# Recognition of LolA by a nanobody

The starting design is a 115-residue nanobody that sits against strands and loops of the bacterial cell envelope biogenesis protein LolA. All structures and binding effects described here are computed predictions, not experimental findings. Residues are numbered sequentially along each chain.

Target: MKHLYILLLSFSLSFASFDKIDSFDASFTQSVTDDKGKTLTYKGHISASKPQNALWSYKEPIQKDVFINSHQVIIVEPEIEQVIIRSIGSSLDFFNMIKNAKEIKKGTYEANFENKIFTITTSEEIIESISYIDEFENRVKIVFESQVQNKDINQEIFIPKYPLDFDIIRD

Starting design: QVQLQESGGGLVQAGGSLRLSCAASGSIYFIYAMTWYRQAPGKQREWVATMKYNGKPKYASSVEGRFTLSRDNAKNTVYLQMNSLKPEDTAVYYCNLRMNFFLYWGQGTQVTVSS

The predicted pose of the binder on its target:
């Protein structure tokens, strides 16, 4: 009886990190640094909603919208009137970057997805940053600001909308 | 890695012509677009022209009819022929390459149009 209560209490402390986040809305700054130390910085806004919907809306240096769902990544570039459609899974899926994350030290977590290691930093349950190494050996760091978790998100924002005369590239 | 080399900038009188080139080298495989931007002192960067994946050029309204973009796929190079140049075309011209998910930028070439 007493050993069973102790085990139940220990079991209640073992849950997946970030599992309570069903939606995520934030401004971001993304830094991409190559092997020579040159850094490109992007700024924008993310909206993400489970199970696997994300919109990364880049504002700087070039405006583009990156739509991610379970089937594809769609990149809309209004300035040049071009759309890129990729059917391969995406490392830009926000929930895959934090899935099964485990704390390795206070405020620092590691997650593993498709042989990539994501390092997540937090401050008081707020996701501060996500960093990883991409397929091209670039160091990627995404810093979030003005974050809101679990707000209602209009799911229509995840449907790409663009004029029919845009050129479509299927990559 | 990828390098962009711009050339062809210089000093020219109004009404004159220049031809810019941008050559991409290194690990090149799927180019989504090659674009020219320009930035005058104290102004924001301005889109000038894009060679789209399908070979169709697109121009900003301020340069259409005066500037012509062409591409040499064998050399991964785009050329910007700039005719009927005006003093307001004075800027640093930057080449931009859209490949995979990344943007690559050249260091720029100065174009100066004297009145």
């Amino acid at each position: 009886m007493k050993h069973l209560y102790i085990l139940l209490l220990s079991f209640s402390l073992s849950f997946a990190s970030f599992d309570k986040i069903d939606s995520f809305d934030a401004s971001f700054t993304q830094s991409v640094t190559d092997d020579k130390g040159k850094t490109l910085t992007y700024k924008g806004h993310i909206s993400a909603s489970k199970p696997q919907n994300a919109l990364w809306s880049y504002k700087e240096p070039i405006q583009k919208d990156v739509f991610i769902n379970s089937h594809q990544v769609i990149i809309v570039e209004p300035e040049i009137e071009q759309v890129i459609i990729r059917s391969i899974g995406s490392s830009l899926d926000f929930f895959n970057m934090i899935k099964n994350a485990k704390e390795i030290k206070k405020g620092t977590y590691e997650a593993n997805f498709e042989n990539k290691i994501f390092t997540i930093t937090t401050s008081e349950e707020i996701i501060e940053s996500i960093s990883y190494i991409d397929e091209f050996e670039n160091r990627v760091k995404i810093v979030f600001e003005s974050q809101v978790q679990n707000k209602d998100i209009n799911q229509e924002i995840f449907i790409p909308k663009y004029p029919l005369d845009f050129d479509i590239i299927r990559d | 890695q990828v390098q962009l080399q711009e050339s062809g900038g210089g000093l020219v009188q109004a009404g004159g012509s220049l031809r810019l080139s941008c050559a991409a080298s290194g690990s090149i495989y799927f180019i989504y677009a090659m674009t020219w931007y320009r930035q005058a002192p104290g102004k924001q960067r301005e889109w000038v022209a894009t060679m789209k994946y399908n070979g169709k050029p697109k121009y900003a309204s301020s340069v259409e009819g005066r500037f012509t973009l062409s591409r040499d796929n064998a050399k991964n190079t785009v050329y910007l022929q700039m005719n009927s140049l005006k003093p307001e075309d004075t800027a640093v011209y930057y080449c931009n390459l859209r490949m995979n998910f990344f943007l690559y930028w050249g260091q720029g070439t100065q174009v100066t149009v004297s009145s």

The binder's CDR3 lays Phe101, Phe102 and Leu103 on hydrophobic target side chains, while its Arg98 forms salt bridges with target Glu77 and Glu79. CDR2 covers target Ile80 and Glu81, and CDR1 reaches target Ile169 and Asp171. Each trial modifies the parent sequence, meaning the best design so far.

## 1. A33P

After A33P, the binder shows a large predicted loss in affinity. In CDR1, Ala33 only grazes target Ile80 and Gln82, and the proline variant cannot be placed reliably. Proline restricts the backbone and may be hard to accommodate in this sequence context. The parent sequence stands.

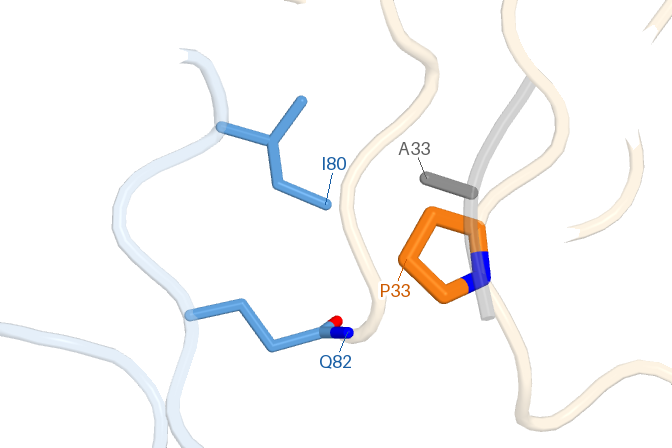
A33P beside target Ile80 and Gln82, with the old side chain gray, the new one orange and target residues blue. Only one of the repeated predictions is pictured each time, with dashes for its possible hydrogen bonds; some don't hold up in repeat predictions, and the text doesn't count them.

## 2. Y29W, F30L and N54R

Carrying Y29W, F30L and N54R, the binder is expected to attach about as firmly as before. In CDR1, Trp29 reaches target Phe136 where tyrosine had no stable partner, but Leu30 gives up most of the packing on target Ile169 and Asp171. In CDR2, Arg54 loses asparagine's hydrogen bond to target Asp167. Gains and losses may cancel, and the mutations are not kept.

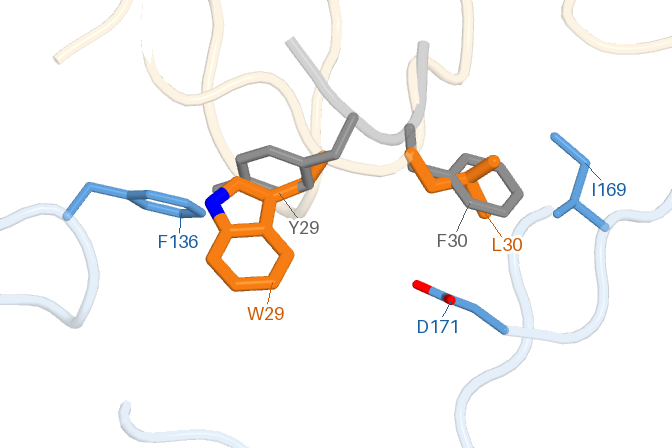
F30L and Y29W with target Phe136, Ile169 and Asp171.

## 3. T50L and L103F

Versus the parent sequence, the T50L and L103F variant is predicted to be the weaker binder. Leu50 in CDR2 still rests on target Ile80, and Phe103 in CDR3 adds contact with target Pro61 and a backbone hydrogen bond to target Tyr42. Elsewhere, binder Asn54 releases target Asp167 and binder Lys58 leaves target Ile80. The added bulk may disturb the wider fit; both mutations are dropped.

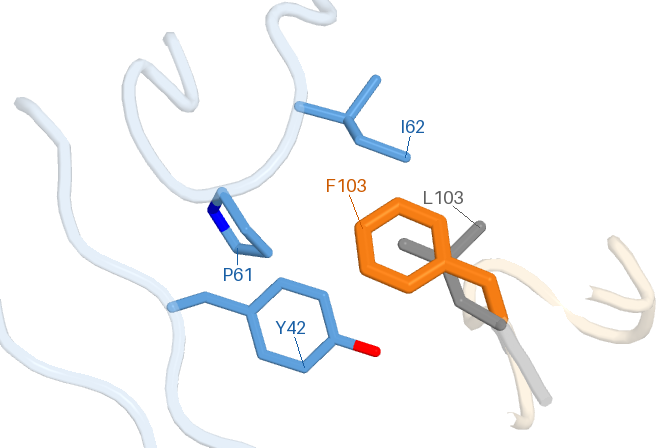
L103F with target Tyr42, Pro61 and Ile62.

## 4. T50S

With T50S in place, the target is modelled as engaged about as well as by the parent sequence. Serine preserves the contact with target Ile80, suggesting that threonine's methyl group is dispensable. Thr50 remains.

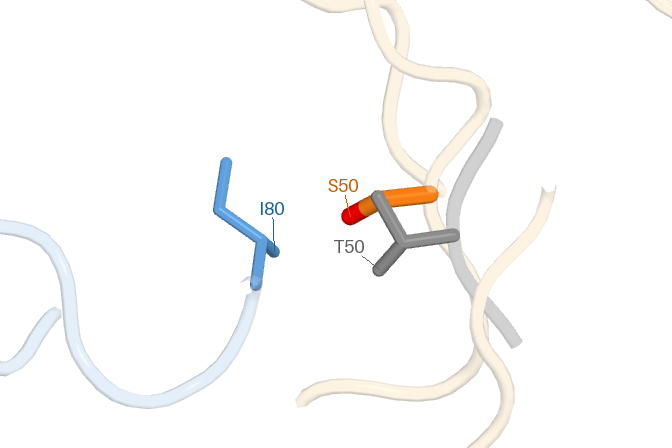
T50S beside target Ile80.

## 5. T50Y and F102L

Against the parent sequence, T50Y with F102L is predicted to leave a far poorer binder. Originally, Thr50 meets target Ile80 and Phe102 lies against target Val32 and Phe136; the variant has no dependable placement. Tyrosine may crowd the first site, or leucine may cover the second poorly. Neither is retained.

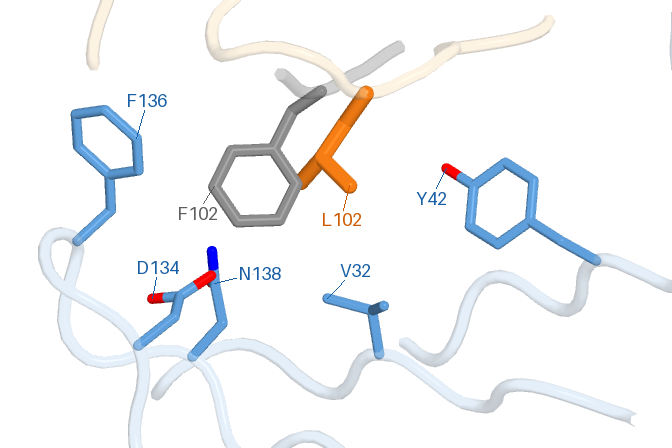
F102L with target Val32, Tyr42 and Phe136.

## 6. Y32D

For Y32D, the computed verdict is worsened binding. In CDR1, aspartate keeps the backbone hydrogen bond to target Gln82 and the contact with target Ile84, and adds a salt bridge to target Arg86. It loses tyrosine's packing and hydrogen bond with target Asp171. The new ion pair apparently fails to compensate, so Tyr32 stays.

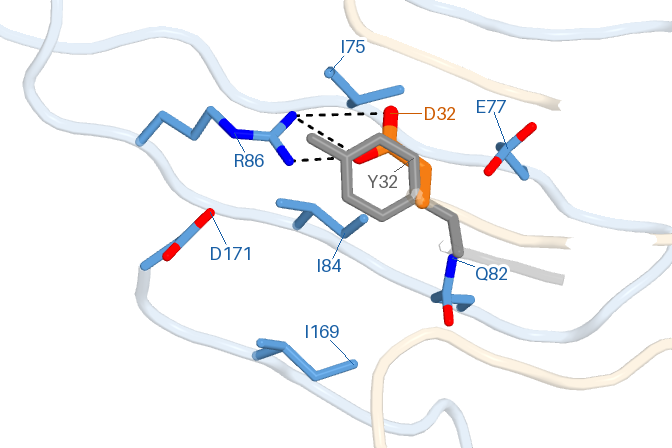
Y32D with target Gln82, Ile84, Arg86 and Asp171.

## 7. A33P, T35L and Y53R

After A33P, T35L and Y53R, the binder shows a predicted gain in affinity. Pro33 and Leu35 in CDR1 both press on target Ile80, where their predecessors made little or no contact. Arg53 in CDR2 keeps tyrosine's contact with target Ile169 but loses the backbone hydrogen bond to target Gln82.

The binder shifts, so that its Thr50 hydrogen-bonds to the backbone of target Glu79, its Lys52 pairs with target Glu81, and its Phe30 disengages. Better nonpolar coverage of target Ile80 is a plausible cause. Proline, unfavorable alone, appears to depend on its companions, though their contributions cannot be separated. All three mutations enter the parent sequence.

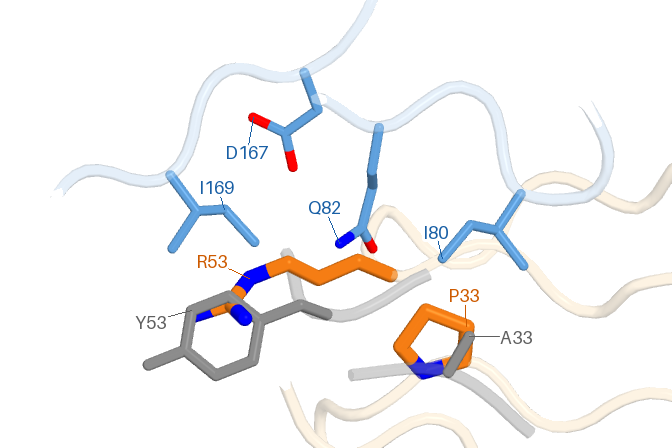
Y53R and A33P with target Ile80, Gln82, Asp167 and Ile169.

## 8. N100G

Carrying N100G, the binder is expected to attach more firmly. Asn100 in CDR3 only brushes target Glu77, Ile84 and Ile169, and glycine brushes the first two. These contacts do not explain the gain, although glycine may let the loop turn more easily. The mutation is carried forward.

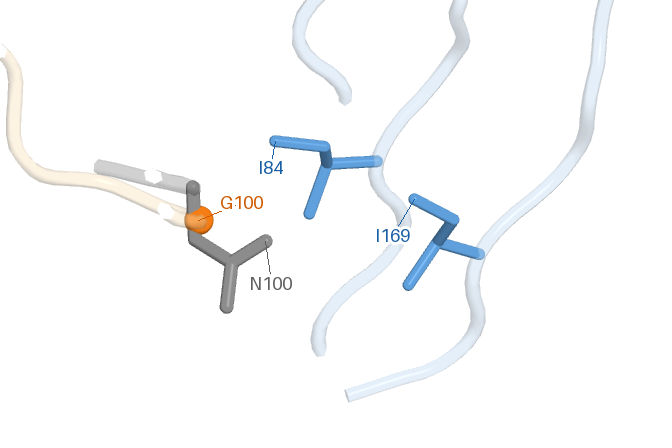
N100G with target Ile84 and Ile169.

## 9. R98T and F102I

Versus the parent sequence, the R98T and F102I variant is predicted to be much the weaker binder. In the parent CDR3, Arg98 bridges target Glu77 and Glu79, and Phe102 touches target Leu4 and Phe136. No convincing bound arrangement emerges for the variant. Loss of the charge, the aromatic ring or both could be responsible, and the pair is discarded.

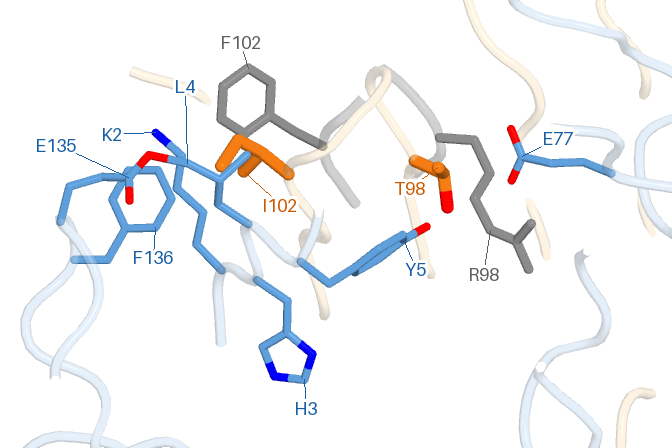
F102I and R98T overlaid on the parent pose, with target Leu4, Glu77 and Phe136.

## 10. P33F

With P33F in place, modelled engagement of the target is far worse. The compact ring of Pro33 fits against target Ile80, whereas the variant's position is uncertain. Phenylalanine is probably too large for this site, and proline stays.

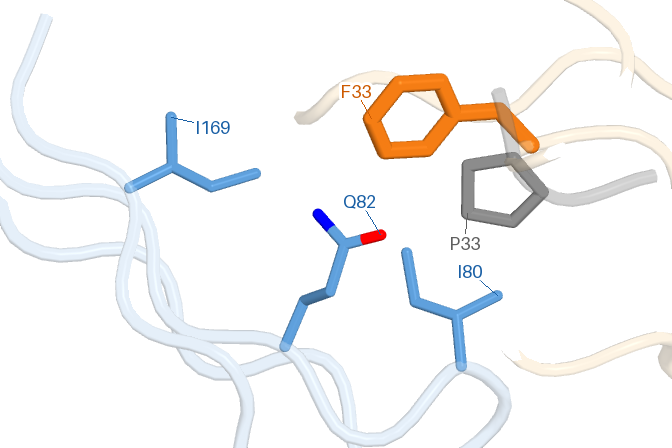
P33F overlaid on the parent pose, with target Ile80, Gln82 and Ile169.

## 11. F30S and F101G

Against the parent sequence, F30S with F101G is predicted to give a better binder. Neither residue at CDR1 position 30 makes lasting contact. In CDR3, Gly101 gives up phenylalanine's packing on target Ile6, Ile75, Ile84 and Arg86, but its backbone hydrogen-bonds to target Lys64. The backbone of binder Gly100 now bonds to target Arg86. Adjacent glycines may let the main chain approach these basic groups. Both mutations are kept, with their separate effects unknown.

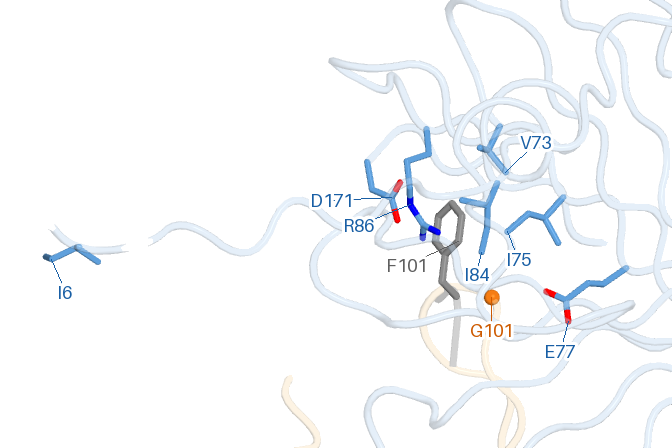
F101G with target Ile6, Ile75, Ile84 and Arg86.

## 12. P33V and F102Y

For P33V with F102Y, the computed verdict is greatly worsened binding. Val33 still meets target Ile80, while Tyr102 retains the packing on target Glu135 and Phe136 and adds a hydrogen bond to the former. However, binder Lys52 leaves target Ile80, and binder Lys58 loses its bond to the backbone of target Pro78. These modest changes hardly explain so large a loss. The parent sequence is unchanged.

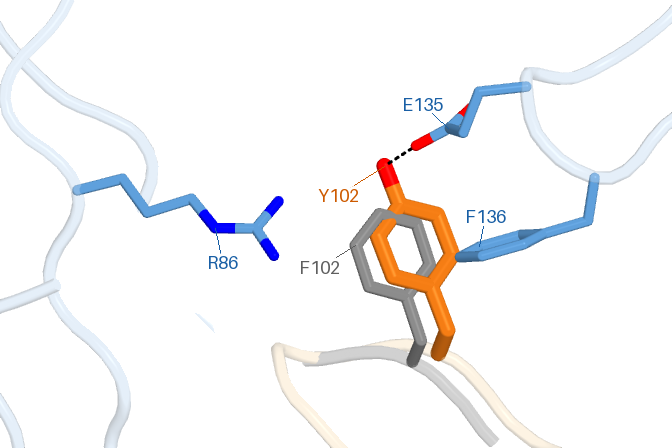
F102Y with target Arg86, Glu135 and Phe136.

## 13. R53D and G101D

After R53D and G101D, predicted affinity falls steeply. Asp53 hydrogen-bonds to target Gln82 but forfeits arginine's salt bridge to target Asp167 and packing on target Ile169. Asp101 trades the backbone bond to target Lys64 for contact with target Ile75 and a salt bridge to target Arg86. Added negative charge probably suits this largely acidic site poorly, and neither mutation is adopted.

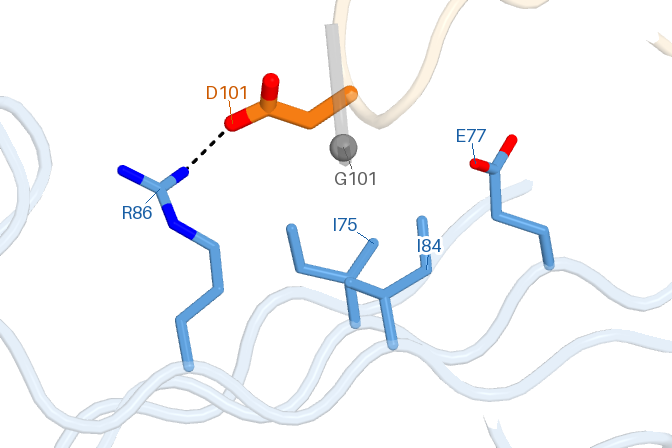
G101D with target Ile75, Glu77, Ile84 and Arg86.

## 14. L35F and R98K

Carrying L35F and R98K, the binder is expected to attach far less firmly. In the parent, Leu35 and Arg98 converge on target Glu79 and Ile80, with the arginine also reaching target Glu77. The variant yields no trustworthy complex. Phenylalanine may overfill the space, or lysine may lack the geometry to bridge both carboxylates. The pair is set aside.

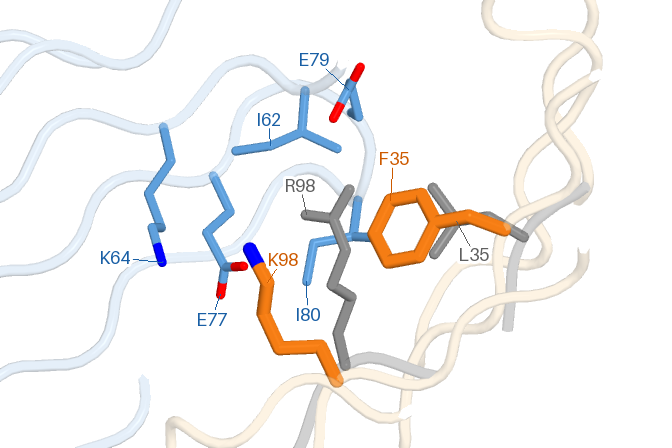
R98K and L35F overlaid on the parent pose, with target Glu77, Glu79 and Ile80.

## 15. Y29S, K58R and L103A

Versus the parent sequence, the Y29S, K58R and L103A variant is predicted to bind about equally well. Binder position 29 has no stable contact either way, and Arg58 in CDR2 preserves the salt bridge to target Glu81. Ala103 largely withdraws from target Ile62, which binder Arg98 now touches, perhaps in compensation. The mutations are not carried forward.

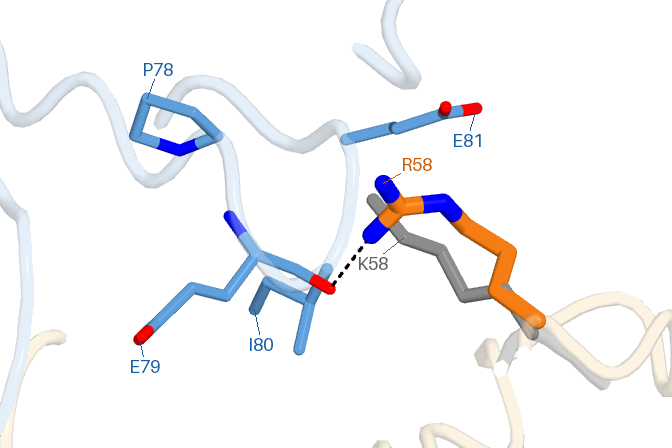
K58R with target Pro78, Glu79, Ile80 and Glu81.

## 16. K58R

With K58R alone in place, modelled engagement roughly matches that of the parent sequence. The salt bridge to target Glu81 persists, while the hydrogen bond moves from the backbone of target Pro78 to that of Glu79. Either long cation seems to serve, and Lys58 remains.

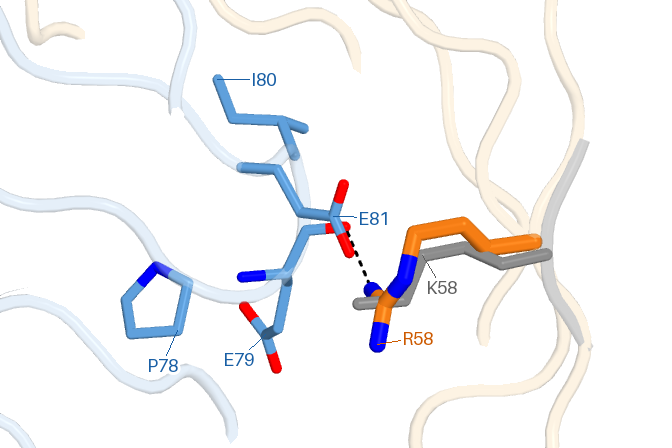
K58R beside target residues Pro78 through Glu81.

## What LolA asks of a binder

The best design carries F30S, A33P, T35L, Y53R, N100G and F101G. Its interface is modelled with confidence, and it is predicted to bind far better than the starting design.

Final design: QVQLQESGGGLVQAGGSLRLSCAASGSIYSIYPMLWYRQAPGKQREWVATMKRNGKPKYASSVEGRFTLSRDNAKNTVYLQMNSLKPEDTAVYYCNLRMGGFLYWGQGTQVTVSS

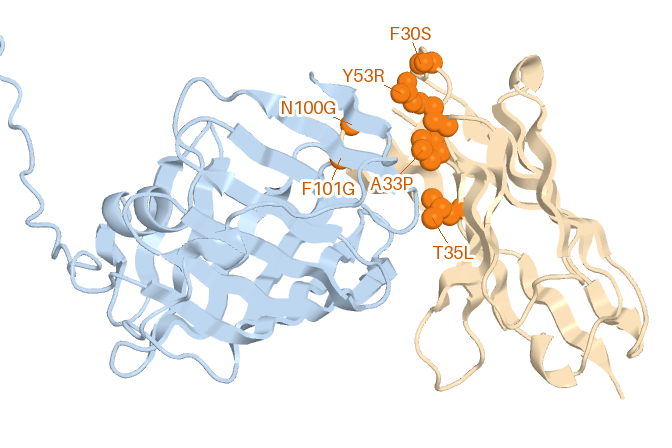
The whole final complex, with the target pale blue, the binder pale orange and side chains that differ from the start as orange spheres.

The predictions favor a binder that surrounds target Ile80 with moderately sized side chains and meets the nearby acids with positive charge. Binder Pro33 and Leu35 supply nonpolar packing, supported by a small hydroxyl residue at position 50. Binder Arg98 pairs with target Glu77 and Glu79, binder Lys52 and Lys58 with target Glu81, and binder Arg53 with target Asp167.

In CDR3, the models favor glycines at 100 and 101, whose backbones meet target Arg86 and Lys64, followed by Phe102 and Tyr104 against target Phe136. The binder's framework also contributes, with Tyr37 and Trp105 resting on target Ile62. Binder position 29 appears permissive, and position 58 accepts lysine or arginine.

The predictions argue against aspartate at binder position 32, phenylalanine at 33, and Pro33 introduced alone. With less certainty, because the mutations come in pairs, they also discourage bulky residues at 50, an aromatic ring at 35, valine at 33, acids at 53 and 101, and replacement of Arg98 or Phe102. A new salt bridge or hydrogen bond does not by itself ensure better predicted binding; it has to be weighed against the contacts given up.